# Fitting a two-helix minibinder to the helical face of a PIN-like protein

The surface in question is a mostly helical face of a PIN-like domain-containing protein from Stenotrophomonas. Its middle is greasy, with phenylalanine, leucine and alanine side chains exposed, and charged residues sit around the rim. The binder is a 68-residue minibinder that lays two helices across it. Every structure here is a computed model, and every statement about binding is a computer's prediction, not a laboratory result.

Target sequence: MEAVLNHVLIDYENVQPKTLAALRGVSFRVLVFVGVSQAKVSIEVAEALQALGPGARYVRCSGAGSNALDFHIAFYIGELSSKGPEDYFHIVSKDTGFDPLVHHLRARGLRVTRSPSVESLPMLRAAEQKAAKASAAVQNGAAAQTGGPAVAIAPINRVVEALRKQGSKRPASPKTLLNAIGAIYQGAMPVAEREHLVQQLQQRGWVRIHGSKVTYALPA

Starting binder sequence: SREKLERMLEIAAALLEFRLKKVRREIRELRRSGRSDADVRKAEEEIRNMFDLFDIFLEKYREYRRRQ

Modelled complex:
Amino acid sequence: MEAVLNHVLIDYENVQPKTLAALRGVSFRVLVFVGVSQAKVSIEVAEALQALGPGARYVRCSGAGSNALDFHIAFYIGELSSKGPEDYFHIVSKDTGFDPLVHHLRARGLRVTRSPSVESLPMLRAAEQKAAKASAAVQNGAAAQTGGPAVAIAPINRVVEALRKQGSKRPASPKTLLNAIGAIYQGAMPVAEREHLVQQLQQRGWVRIHGSKVTYALPA
Amino acid sequence: SREKLERMLEIAAALLEFRLKKVRREIRELRRSGRSDADVRKAEEEIRNMFDLFDIFLEKYREYRRRQ
């Protein structure tokens, strides 16, 4: 078994690195996530990746829209962490929207960070700062806030539980079902999100819509 | 493996939840500021796009389950 790997996951739409020479070590695996609108990469990036050989590859992201790379990065962290749960995962992106995901994964024991550039990767900065006297700034921001009622992966589970508790009072039409979902979240959930939850309920066979009527086969 | 697919889906779902939280906040701010319905509709379309992308990964999970 080889040593612990450093997976560098580059959001190319956000960060186009000019050099990757620092990532030549045998412990690095570089993935460059490229969206459907990226027709070209710079010759500098192409040469840098070629120089890394089998330690680097492109990932062409399927799907349209501004979030396609984000979901592919998250999906690949899931795949790679299953193979190497003690590996390091470095998201290279200036998009701080990754930071809640990074915090979530770290709370579950994964070694995940976000850096705004390749040059600011922690292992590279640590090597440059060896001569400097590093002060130990210990900030223990313990205890994550449990701010919302939502579980990270389970808004549908909350809806199913609420519907199960309603018994014979369950919504009988698609409109009242959407309203009931909204009420569970005190009106905070946008309509598009409510529509998606209904689609998920149908896809799982837990809800069936027949014209203007709704029937249920909720899981136990 | 099944455990691998469940972890992949869990992480994608976590990202979806965090991105939705941000867009929900933006919609509330747009409505509070009296901005046009066009701006709100654009944010709602972003939400639909995020769910469409997530459904791609959910379908991969369902295909695995069918092959058992």

In the starting model, binder helix 1 runs over the target's A74, L101, H104 and L105, with R19 reaching D70 and D95. Binder helix 2 covers N67, F71 and F75, and its other side meets the target around P190 to H196. Each design below was built on the current lead, which at first is this starting binder.

## The F71 contact and the H196 edge

The first design carried the change F54T. F54 sits on binder helix 2, where its ring rested against the target's F71. The design is expected to be a weaker binder, so the lead stayed as it was. The model gave no reliable placement for T54. A likely reason is size: threonine is small and has no aromatic ring to offer F71.

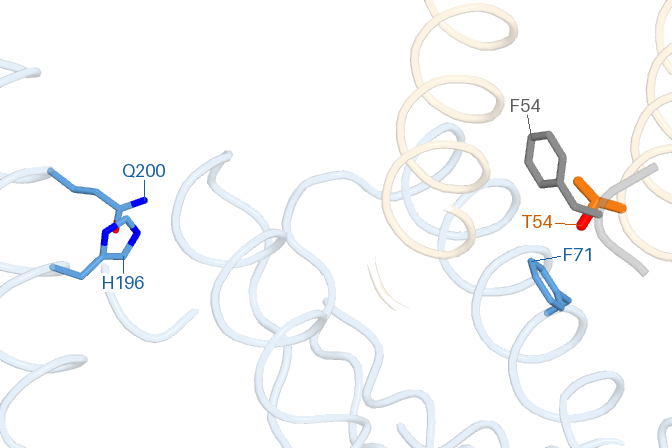
Close-up of F54T, with the old side chain in gray, the new one in orange and the target's F71, H196 and Q200 in blue. Only one of the repeated predictions is pictured each time, with dashes for its possible hydrogen bonds; the text counts only contacts that most of the models share.

Next came F51R, also on binder helix 2. F51 lay against the target's E193 and H196. The predicted effect is negative, and F51 was kept. The position of R51 could not be modelled with confidence. An arginine might have been expected to suit E193, so the loss of the aromatic surface probably cost more than the charge could return.

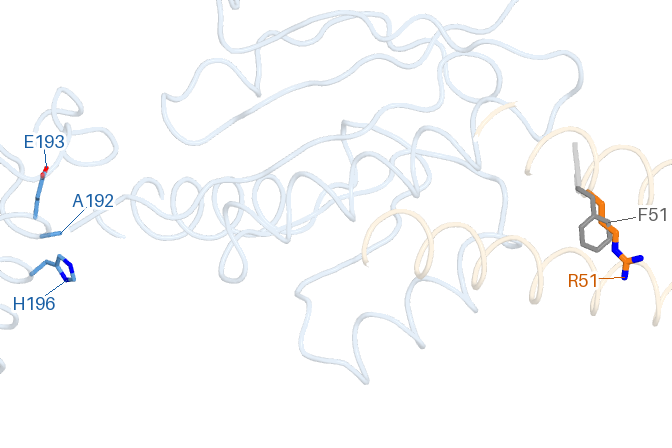
Close-up of F51R with the target's A192, E193 and H196.

## The E79 end

The following design combined two changes, K4Q and Y61I. K4, near the start of binder helix 1, paired its charge with the target's E79 and touched S82. Y61, late in helix 2, had no lasting contact with the target. Together the two changes are expected to make a stronger binder, and both were carried into the current lead. Q4 now hydrogen-bonded to the backbone of E79 and still touched S82, while I61 settled against the target's F75. Binder residue Y64 also gained contact with E79, though L15 lost L101 and M50 lost F71. The greasy I61–F75 contact may have helped, but the changes were never separated, so neither can be given the credit.

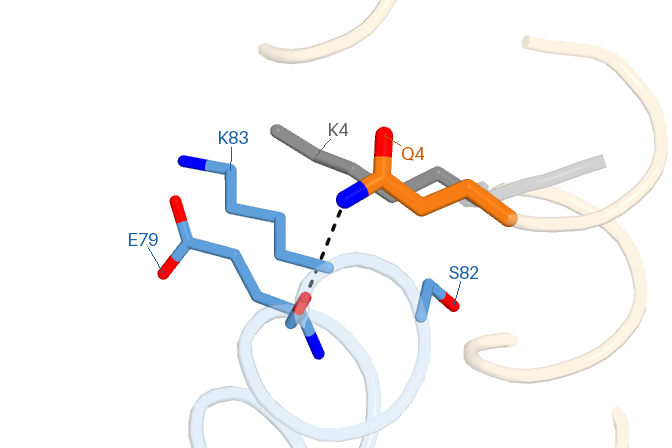
Close-up of K4Q with the target's E79, S82 and K83.

## The face of helix 1

Another pair followed: E10L and L15F, both on binder helix 1. E10 made a salt bridge with the target's R108 and a hydrogen bond with H104, while L15 sat on D70 and F71. The modelled interface deteriorates badly, and neither change was kept. Neither new side chain had a trustworthy position. Losing the negative charge opposite R108 is a plausible cost, but this pair alone cannot say which change did the damage.

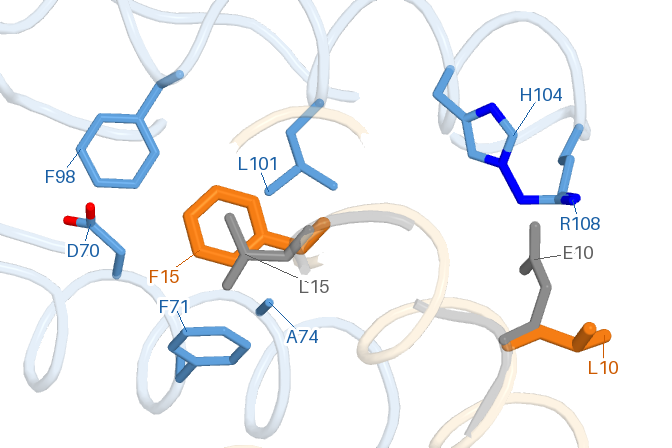
Close-up of L15F and E10L with the target's D70, F71, A74, F98, L101, H104 and R108.

L15R then tested position 15 by itself, replacing the leucine that touched the target's D70 and F71. This too is predicted to be a much weaker binder, and L15 remained. No dependable contacts were modelled for R15. D70 could in principle attract an arginine, but a long charged chain is probably a poor match for the greasy surroundings of F71.

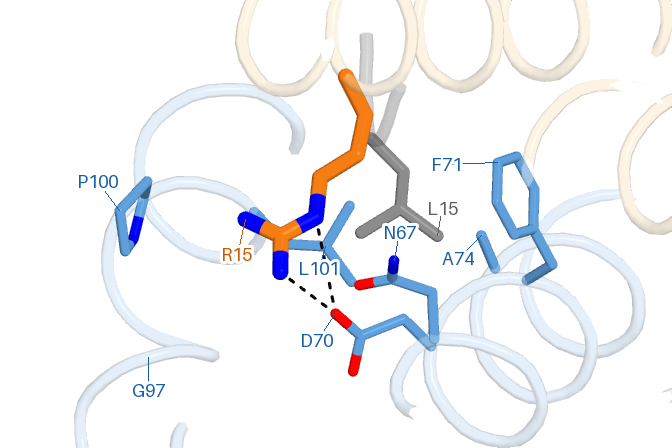
Close-up of L15R with the target's N67, D70, F71, A74, G97, P100 and L101.

One turn earlier on the same helix, I11L swapped one greasy side chain for another of equal size. I11 nestled against the target's A74, I77 and L105. Despite the modest swap, the predicted loss of binding is large, and I11 stayed. The model was unsure where L11 would go. Since size and greasiness barely differ, the likeliest explanation is shape: the two side chains branch at different points.

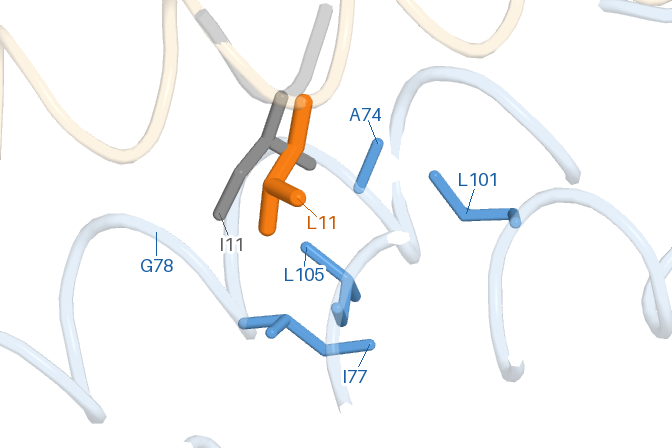
Close-up of I11L, laid onto the earlier design's pose, with the target's A74, I77, G78, L101 and L105.

R19S came next, further along helix 1. R19 bridged two acidic target residues, D70 and D95, and lay along G97. The design is expected to bind far more weakly, so R19 was retained. S19 had no well-defined pose. Serine is short and uncharged, so it presumably cannot replace the attraction to those acids.

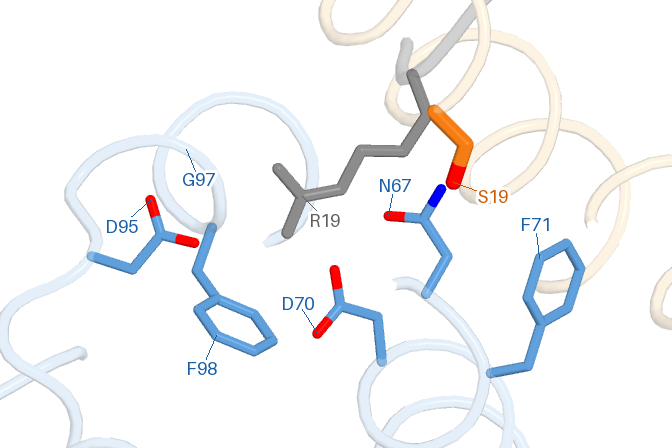
Close-up of R19S with the target's N67, D70, F71, D95, G97 and F98.

The neighboring F18 was the next to vary, as F18L. F18 filled a spot formed by the target's P100, L101 and H104. Here again the predicted effect is strongly negative, and the phenylalanine was kept. L18 could not be placed confidently. Leucine is greasy too, so what was missed is probably the broad, flat ring.

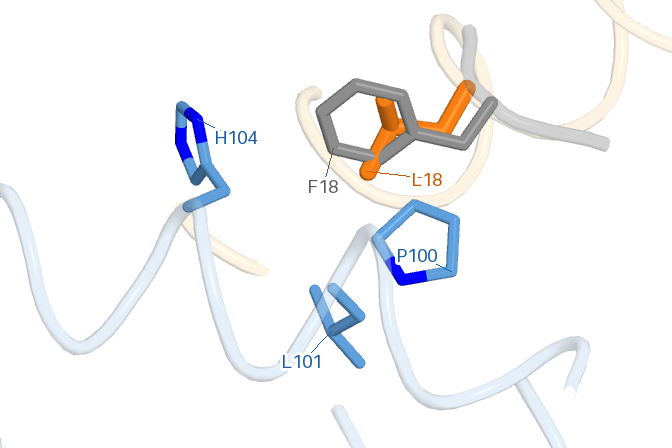
Close-up of F18L with the target's P100, L101 and H104.

## Position 45, the D70 patch and the S62 loop

E45Q changed a residue of binder helix 2 that had no lasting contact with the target. It is nevertheless expected to be a weaker binder, and E45 stayed. Q45 made no lasting contact either, and the only difference seen was that L15 regained L101. The contacts do not explain this result.

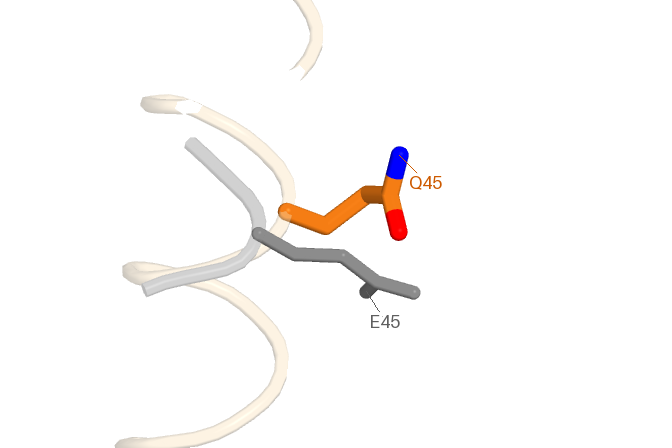
Close-up of E45Q, where no target residue is close enough to be drawn.

Position 19 then came up again, this time as R19K. The current lead still had R19 paired with the target's D70 and D95 and resting on G97. The modelled interface improves with this change, and K19 joined the current lead. K19 kept the salt bridge with D70, gave up D95 and G97, and formed a hydrogen bond with N67, which binder residue N49 now bonded as well. Retaining the positive charge near D70 seems to be what matters, with the new N67 contacts a possible bonus.

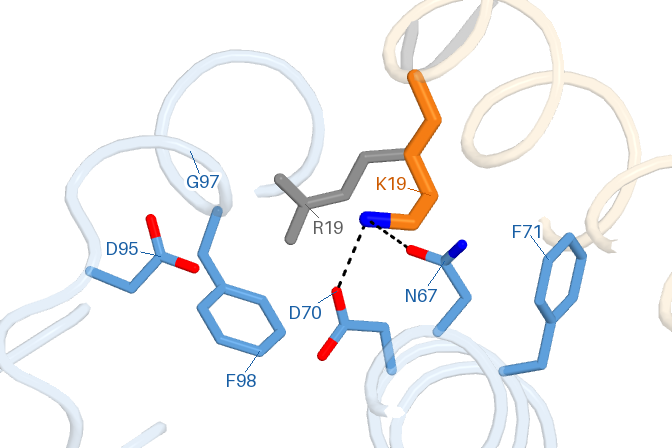
Close-up of R19K with the target's N67, D70, F71, D95, G97 and F98.

I56M altered a residue on binder helix 2 that had no steady partner on the target. The prediction is for stronger binding, so M56 was carried forward. In the model, M56 only grazed the target's S62 and G63. Methionine's longer, more flexible chain may reach that loop where isoleucine did not, but contacts this light explain little.

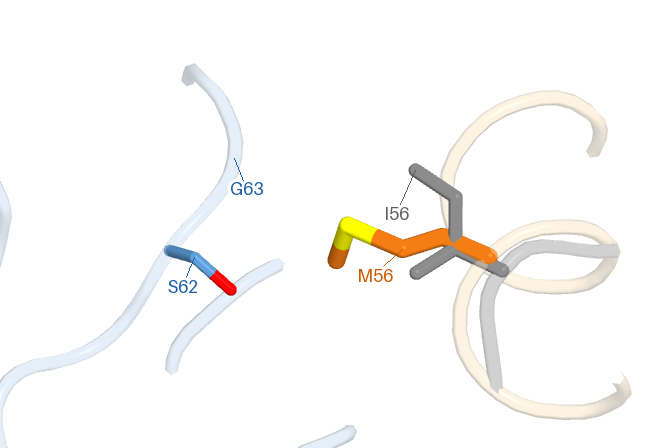
Close-up of I56M with the target's S62 and G63.

## Back to F71, and across to F75

L15F returned, now without a partner change. L15 was touching the target's D70 and F71, as before. Binding is predicted to be much weaker, and the leucine was kept. This time the new side chain was clearly placed, and F15 touched more of the target than L15 had: D70, F71, A74, F98 and L101. Elsewhere, however, E10 lost its hydrogen bond to H104, F54 lost F71 and Y64 lost E79. The larger ring probably fits only by disturbing its neighbors.

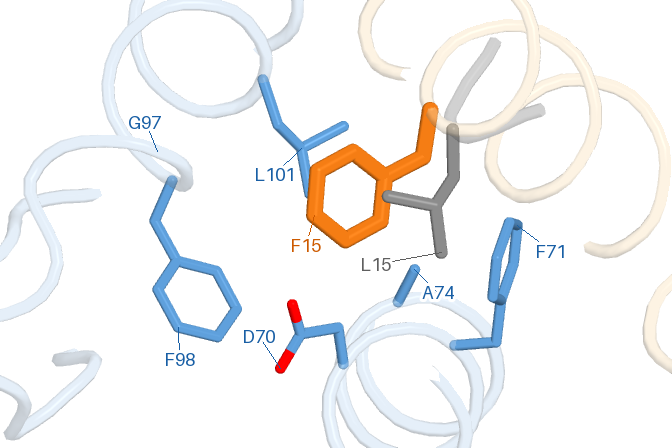
Close-up of L15F, with the old binder laid onto the new pose and the target's D70, F71, A74, G97, F98 and L101.

L53N put a polar side chain into the middle of binder helix 2. L53 was in contact with the target's G63, N67, A68 and F71. The design is expected to be a far weaker binder, and L53 remained. N53 gained a hydrogen bond to the backbone of A64 and held on to N67, A68 and F71, but G63 was lost, as were E10's bond to H104 and F57's contact with H72. Swapping greasy surface for polar surface beside A68 and F71 is the probable cost.

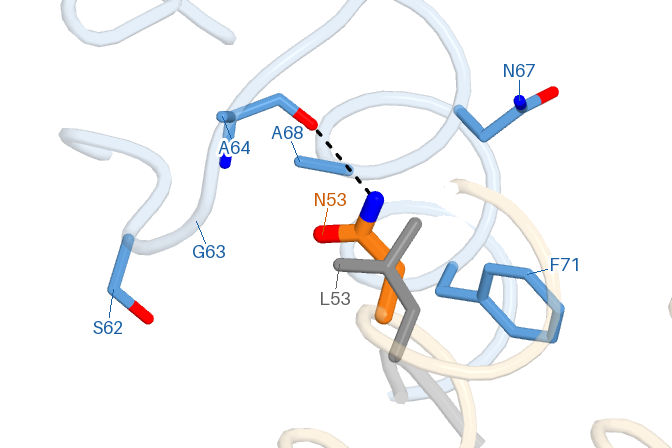
Close-up of L53N with the target's S62, G63, A64, N67, A68 and F71.

K60F followed, near the end of the same helix. K60 made only slight contact with the target's S62 and F75. The predicted effect is strongly negative, so K60 stayed. F60 did lie against F75, I11 regained I77 and M56 touched S62 more firmly, while F54 lost F71. That lost contact may be part of the answer, but on balance the contacts do not account for so large a drop.

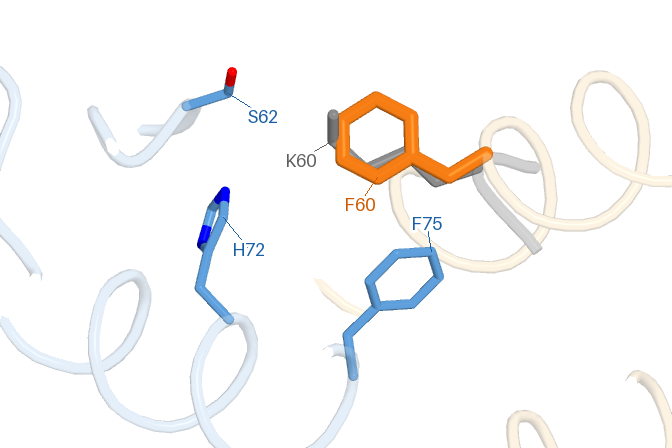
Close-up of K60F with the target's S62, H72 and F75.

## Around G78, R108 and V151

R7H changed a residue near the start of binder helix 1. R7 had loose contacts with the target's G78, S81, S82 and L110. This design is predicted to bind more strongly, and H7 entered the current lead. H7 rested on G78 and formed hydrogen bonds with S81 and R108, while L15 regained L101, L20 regained E193 and R24 regained P190. A smaller side chain with less positive charge probably sits more easily beside R108.

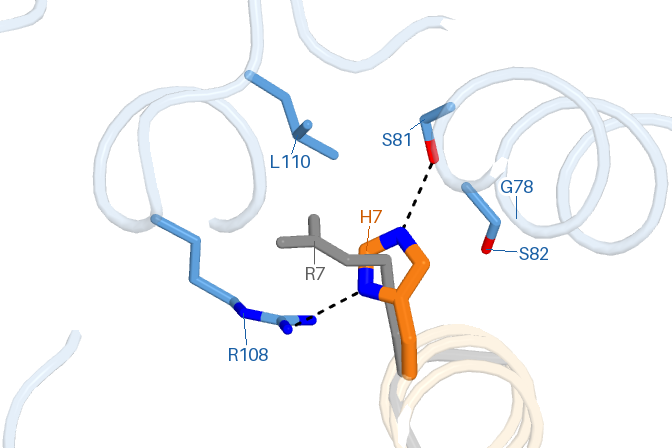
Close-up of R7H, with the old binder laid onto the new pose and the target's G78, S81, S82, R108 and L110.

The last design carried E17L, in the middle of helix 1, where E17 just reached the target's V151. It is expected to be a weaker binder, and E17 was kept. L17 had no steady contact, even with greasy V151 nearby. E46 gained a hydrogen bond to N67, but the contacts of L15 with L101, L20 with E193 and R24 with P190 disappeared, which may account for the loss.

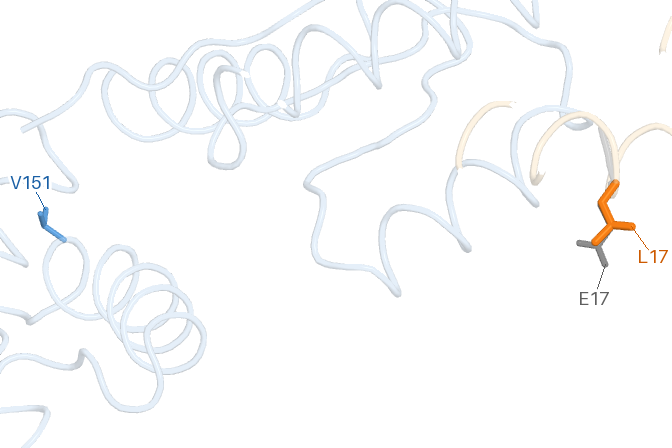
Close-up of E17L with the target's V151.

The overall best is therefore the lead carrying K4Q, Y61I, R19K, I56M and R7H, predicted to bind far more strongly than the starting binder.

Final binder sequence: SREQLEHMLEIAAALLEFKLKKVRREIRELRRSGRSDADVRKAEEEIRNMFDLFDMFLEKIREYRRRQ

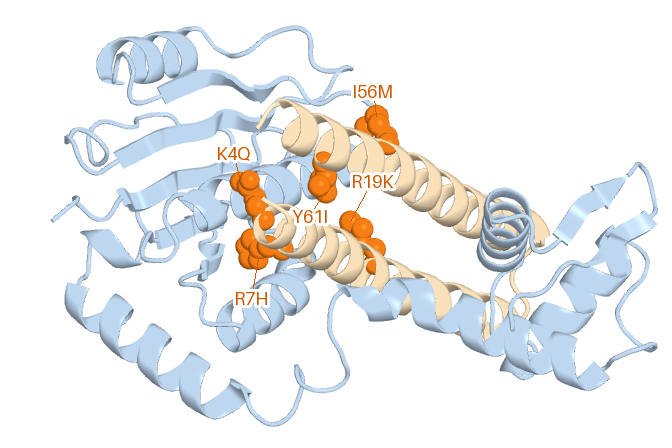
The whole final complex, with the target in pale blue, the binder in pale orange and the side chains that differ from the start as orange spheres.

## What this target wants from a binder

The predictions favor a greasy, closely fitted core. Position 15 should stay leucine, since arginine and phenylalanine both fared much worse there, and position 11 preferred isoleucine even to leucine. Position 53 wants a greasy side chain against A68 and F71, not a polar one. Aromatic rings are favored at 18, over P100, L101 and H104; at 51, beside E193 and H196; and at 54, on F71.

Around that core, charge should match the target. Position 19 needs a positive side chain for D70, with lysine favored over arginine and serine a poor choice. Near R108, histidine was preferred to arginine at position 7, and E10 already supplies a matching negative charge, though it was never tested alone. Glutamine at 4 and isoleucine at 61 are favored only as a pair.

The rim calls for caution. Methionine at 56 was favored despite its faint contacts, while replacing E17, E45 or K60 was predicted to hurt, even where the new side chain gained a contact. Extra contact at one position, as with phenylalanine at 15 or 60, is no promise of better predicted binding if the neighbors lose theirs.